Binding this site on a DUF2489 domain-containing protein from Chloroflexota means fitting a helical surface of mixed chemistry. Glutamates, glutamines and histidines need polar partners or water, while tyrosines and small residues among them offer surface to pack against. The binder is a nanobody (VHH), numbered sequentially along its chain, as is the target. All structures and binding outcomes here come from computation, not measurement.

Target sequence: MTDHILKEIEKIGGWAEELIHKTQDMQQDDAQQVYAAAEELYHVWQTILNTEQLTPDEAIQAMKELRRPLNTISGFTHPHVVSQYENIPDDIQKLYQRIQSSSARLVNEMMDALGI

Starting nanobody: QVQLVETGGGLVQAGGSLRLSCAASGNISSSSAMGWFRQAPGKQRELVAAINVFQTARYADSVKGRFTISRDNTKGSVYLQMNSLKPEDTAVYYCAALKLRGPDYIVLYWGRGTQVTVSS

Substitutions are always in the nanobody, and each design is compared with the parent sequence, the best found up to that point.

## Design 1: F54L+R58S

In CDR2, F54 packs against target E10, G13, Y35, A38, E39 and Y42, and R58 forms a salt bridge with target E17. Replacing both is predicted to weaken binding greatly. No reliable pose emerges. Losing the ring, the charge or both could be responsible.

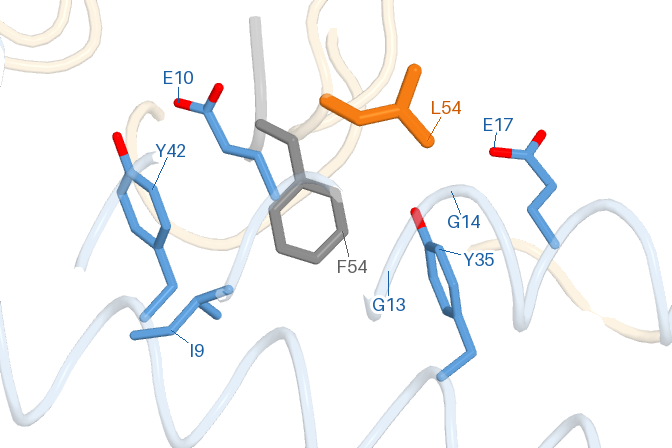
F54L beside target G13, Y35 and Y42, with the old side chain gray, the new one orange and target residues blue. These views use one predicted model apiece and draw its polar contacts as dashes; some don't hold up in repeat predictions, and the text doesn't count them.

## Design 2: F54R

Here only the F54 ring, between target G13 and the tyrosines, is replaced. This is computed to be strongly unfavorable, and the binder cannot be placed with confidence. Despite the nearby glutamates, a flexible, charged arginine probably suits this spot less than a flat, nonpolar ring.

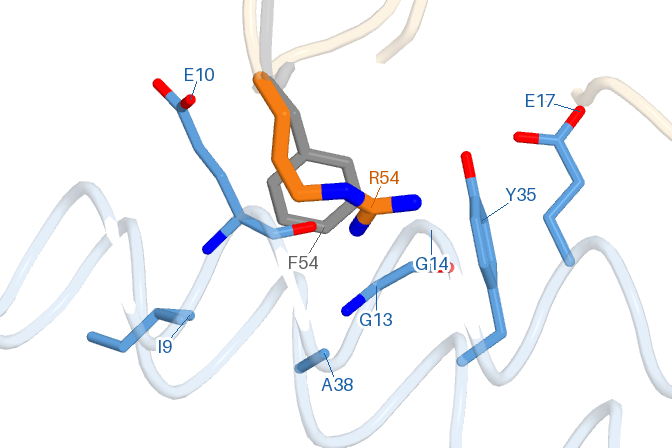
F54R laid onto the parent's pose, near target E10, G13 and Y35.

## Design 3: S30F+F54I+L100Y+P103D

Besides F54, this changes S30 in CDR1, which grazes target H43, and part of CDR3. There L100 packs on target Y35 and hydrogen-bonds through its backbone to target Q32, while P103 rests on target H21. The set is predicted to destabilize the complex severely. The pose is uncertain, and no single substitution can be blamed.

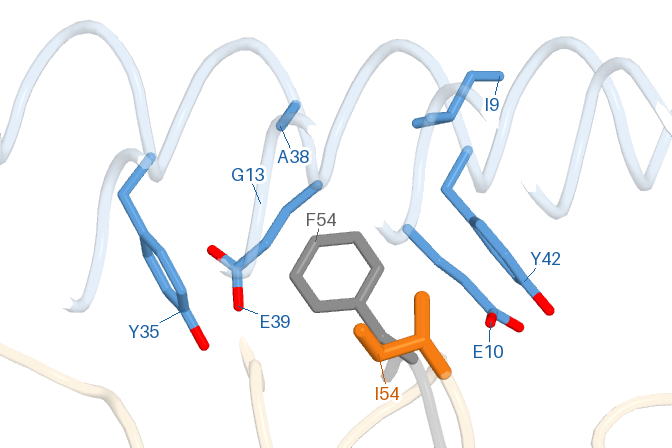
F54I laid onto the parent's pose, near target Y35, A38 and Y42.

## Design 4: S31I+V53I

S31 in CDR1 hardly reaches target H43, and V53 in CDR2 packs on target Y42. The pair is predicted to strengthen binding and becomes the parent sequence. I53 reaches both Y42 and H43, while I31 makes no steady contact. Hydrogen bonds appear from binder S32, N52 and framework N73 to target E39, E17 and Y42, respectively. The longer side chain at 53 may seat the binder better, though it is not tested alone.

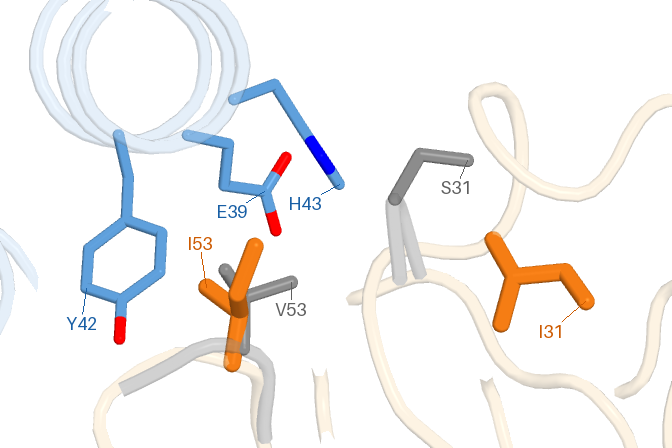
V53I and S31I with target E39, Y42 and H43.

## Design 5: P103Y

P103 lies against target H21. Tyrosine in its place is computed to be highly unfavorable. With no dependable pose, the cause is unclear, but proline's rigidity may hold CDR3 in shape.

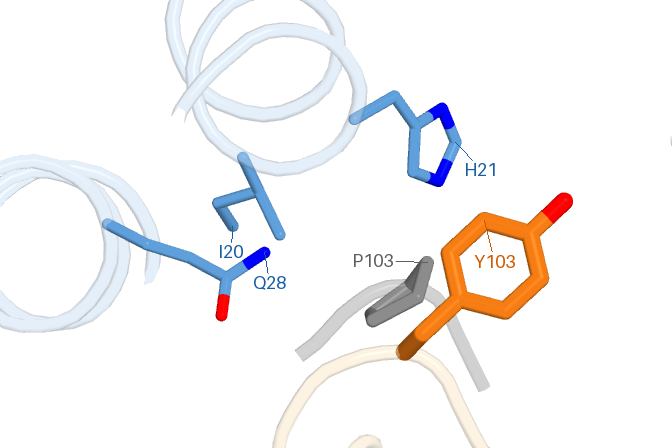
P103Y beside target I20, H21 and Q28.

## Design 6: S32D+N52T+T56N+G102P

Binder S32 hydrogen-bonds to target E39, N52 to target E17 and Y35, and the G102 backbone to target Q32. T56 only brushes target E17. These substitutions are predicted to weaken binding sharply, leaving no credible pose. Aspartate could repel E39, and proline lacks a backbone NH and restricts the loop.

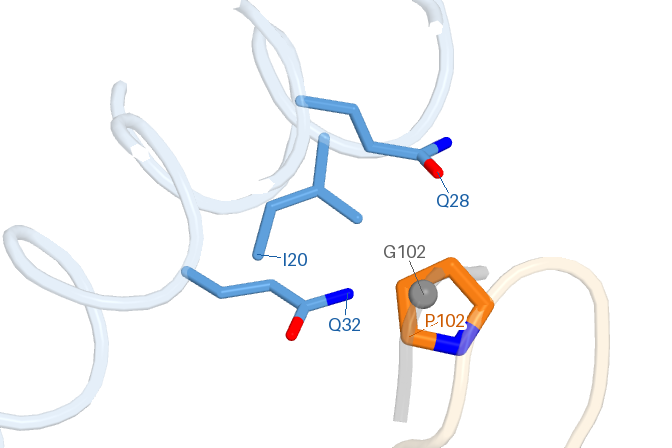
G102P near target I20, Q28 and Q32.

## Design 7: S29R

S29 in CDR1 makes only glancing contact with target H43. Arginine is predicted to stabilize the complex and is carried forward. R29 packs on H43 with no salt bridge, so its reach may matter more than its charge.

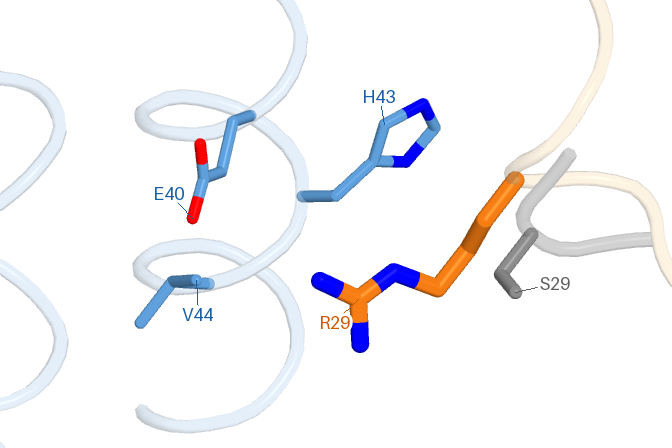
S29R near target E40, H43 and V44.

## Design 8: T56N+P103Q

T56 sits at the fringe of target E17, and P103 packs on target H21. The combination is computed to be unfavorable. N56 gains a hydrogen bond to E17 and Q103 still packs on H21, but binder F54 loses target Y42 and G102 loses its bond to target Q32. Those losses appear to outweigh the gain.

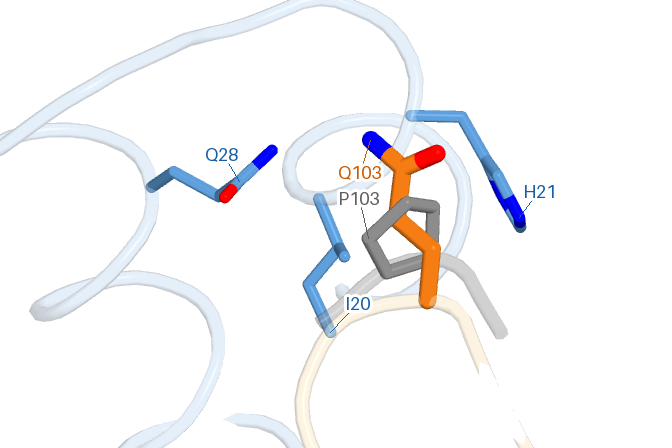
P103Q beside target I20, H21 and Q28.

## Design 9: R29W+N52G+R58G+L100Q

R29 packs on target H43, N52 and R58 share target E17, and N52 and L100 both contact target Y35. Changing them together is predicted to destabilize the complex greatly. No trustworthy pose remains. The glycines remove both main partners of E17, so the result says little about tryptophan at 29.

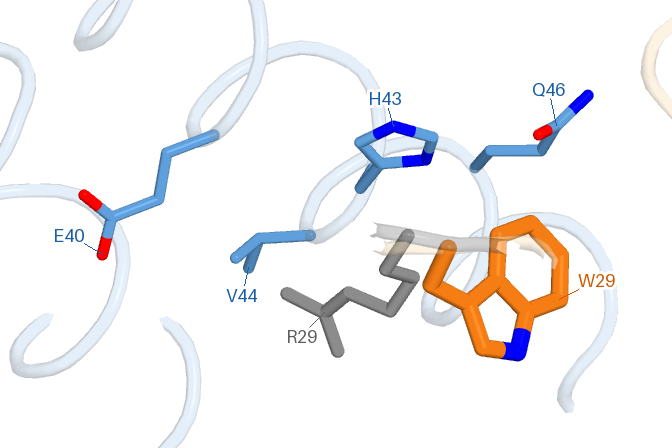
R29W laid onto the parent's pose, near target H43 and Q46.

## Design 10: S32N

S32 in CDR1 hydrogen-bonds to target E39. Asparagine is computed to be about neutral, and the parent sequence stays. N32 keeps that bond, packs on E39 and adds a hydrogen bond to target H43. The cost of stripping water from the amide may cancel these gains.

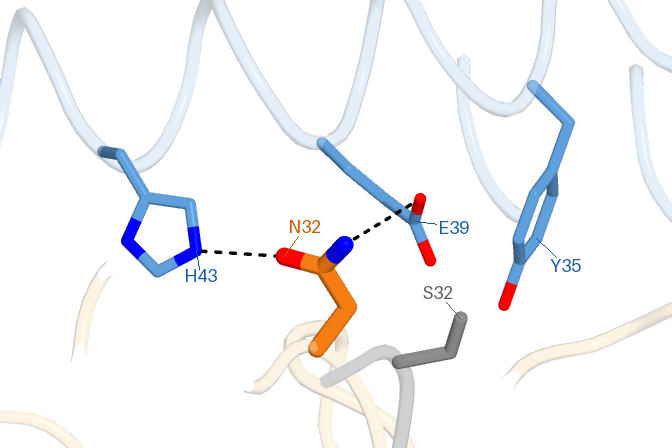
S32N with target Y35, E39 and H43.

## Design 11: R58S+P103H

R58 pairs with the charge of target E17, and P103 touches target H21. This design is predicted to weaken binding substantially. H103 packs on H21 and hydrogen-bonds to its backbone, but S58 has no steady contact and G102 loses target Q32. That bond also disappears with Q103, suggesting that proline positions its neighbor.

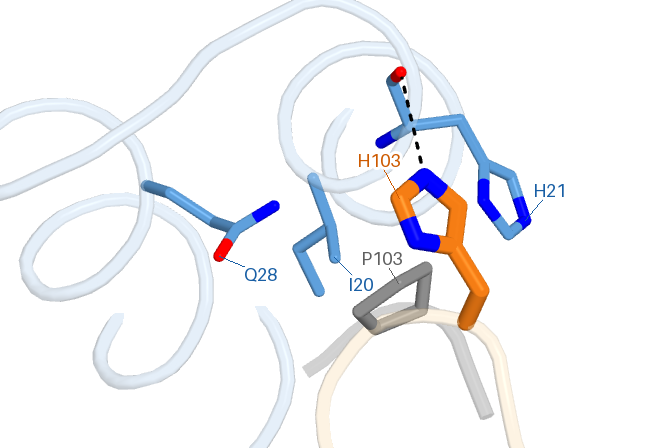
P103H beside target I20, H21 and Q28.

## Design 12: R29S+N52S+I53V+K99R

R29 and I53 pack on target H43, I53 also meets target Y42, and N52 bonds to target E17 and Y35. K99 in CDR3 skims target E39. The set is computed to be unfavorable. S29 still packs on H43 and adds a backbone hydrogen bond to it, but V53 keeps only Y42, S52 loses its hydrogen bonds, and R99 finds no steady partner. The shorter CDR2 side chains are a plausible cause.

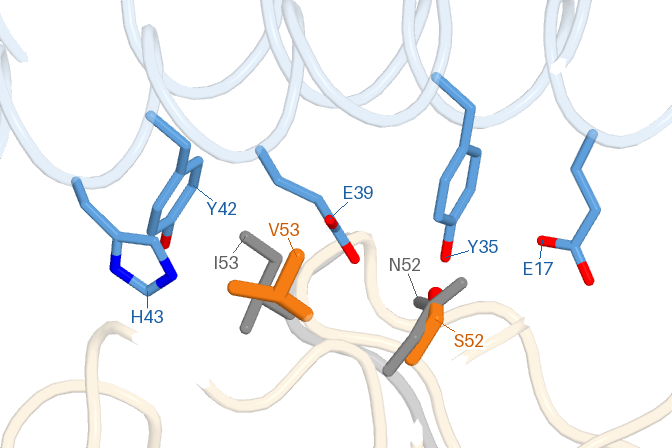
I53V and N52S with target E17, Y35, Y42 and H43.

## Design 13: I53A+F54Y

I53 covers target Y42 and H43, and F54 lies against target G13, A38 and their neighbors. The pair is predicted to destabilize the complex markedly, and the pose is unresolved. Alanine gives up packing surface and the tyrosine hydroxyl may not fit, but the effects cannot be separated.

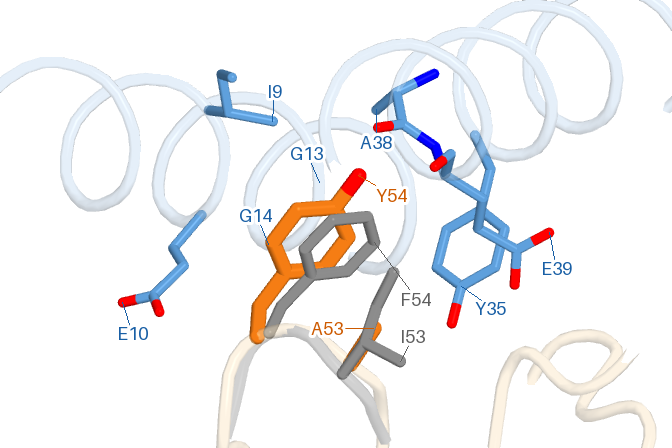
F54Y and I53A laid onto the parent's pose, near target G13, Y35 and A38.

## Design 14: R29F+S32N+T56V+L108D

R29 packs on target H43, S32 bonds to target E39, T56 grazes target E17, and L108 in CDR3 has no steady contact. Together the substitutions are computed to be strongly favorable, and this becomes the parent sequence.

F29 packs on target Q46 and makes a backbone hydrogen bond to H43. N32 packs on E39 and bonds to H43. V56 lightly touches target G14 and E17, and D108 stays uninvolved. Binder R58 gains packing on target H21, while N52 loses its bond to E17 and I53 its packing on H43. Since S32N alone is neutral, the new ring may contribute, but no variant isolates it.

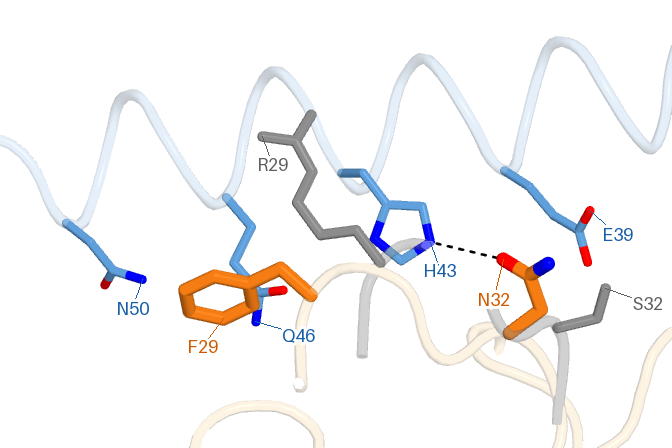
R29F and S32N, with the old binder laid onto the new pose, near target E39, H43 and Q46.

## Design 15: N32H+N52M+F54M+R58Q

N32 bonds to target H43, N52 to target Y35, and R58 to target E17 and H21. The F54 contacts now include target I9. A large weakening of binding is predicted, with no convincing pose. Methionines probably replace neither the amide's hydrogen bond nor the ring's shape, and glutamine cannot form a salt bridge.

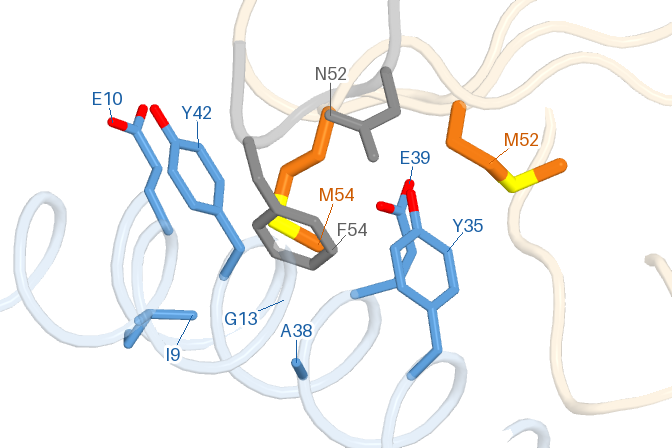
F54M and N52M near target G13, Y35 and Y42.

## Design 16: S30G+L100M+G102A+P103I

The L100 and G102 backbones bond to target Q32, and L100 packs on target Y35. S30 is marginally in contact with target H43, as is P103 with target I20, H21 and Q28. The outcome is computed to be very unfavorable. G30 and A102 only graze the target, M100 barely reaches Y35, I103 has no steady contact, and binder R58 stops packing on H21. Binder N52 and V56 gain contacts with target E17, but both Q32 bonds vanish, probably because CDR3 changes shape.

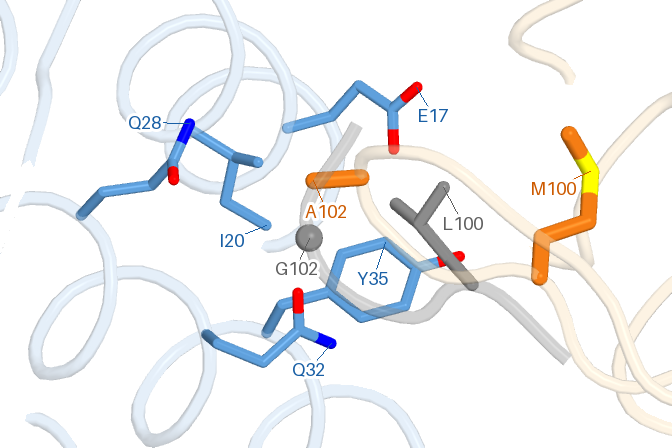
L100M and G102A near target I20, Q32 and Y35.

## Design 17: N32G+I53G+F54L+G102L

N32 contacts target E39 and H43, I53 and F54 both pack on target Y42, and G102 bonds to target Q32. These substitutions are predicted to destabilize the complex heavily, and no pose is well defined. All three loops change, so lost packing and altered loop shape may both contribute.

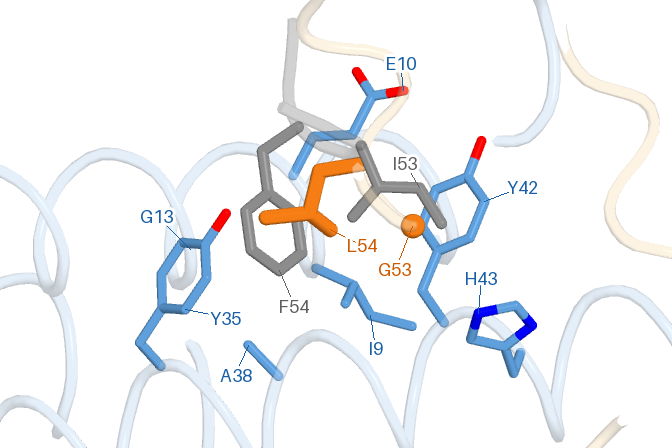
F54L and I53G near target Y35, Y42 and H43.

## What the target wants

Design 14 is the best overall, with a confidently modelled interface and much stronger predicted binding than the start. Relative to the starting nanobody, it carries S29F+S31I+S32N+V53I+T56V+L108D.

Final nanobody: QVQLVETGGGLVQAGGSLRLSCAASGNIFSINAMGWFRQAPGKQRELVAAINIFQVARYADSVKGRFTISRDNTKGSVYLQMNSLKPEDTAVYYCAALKLRGPDYIVDYWGRGTQVTVSS

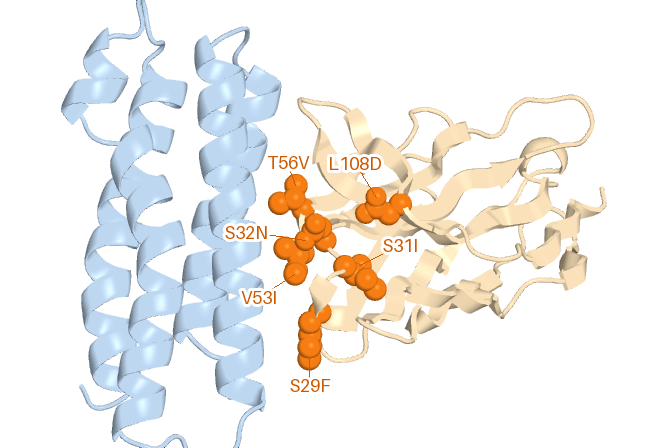
The final complex, with the target pale blue, the binder pale orange and side chains that differ from the start as orange spheres.

The predictions favor phenylalanine at binder position 54, packed among target I9, G13, Y35, A38 and Y42, with isoleucine at 53 beside it. Polar partners surround this core: binder R58 for target E17 and H21, N52 for target Y35, and framework N73 for target Y42. In CDR1, they favor a large side chain at 29 near target H43 and Q46, and accept serine or asparagine at 32. In CDR3, they favor keeping L100, G102 and P103, which appear to present the backbone to target Q32.

Avoid replacing F54 or P103, removing the charge at 58, or shrinking 52 and 53, although only F54R and P103Y among these are tested alone. An added hydrogen bond does not by itself improve predicted binding, especially when existing contacts are lost.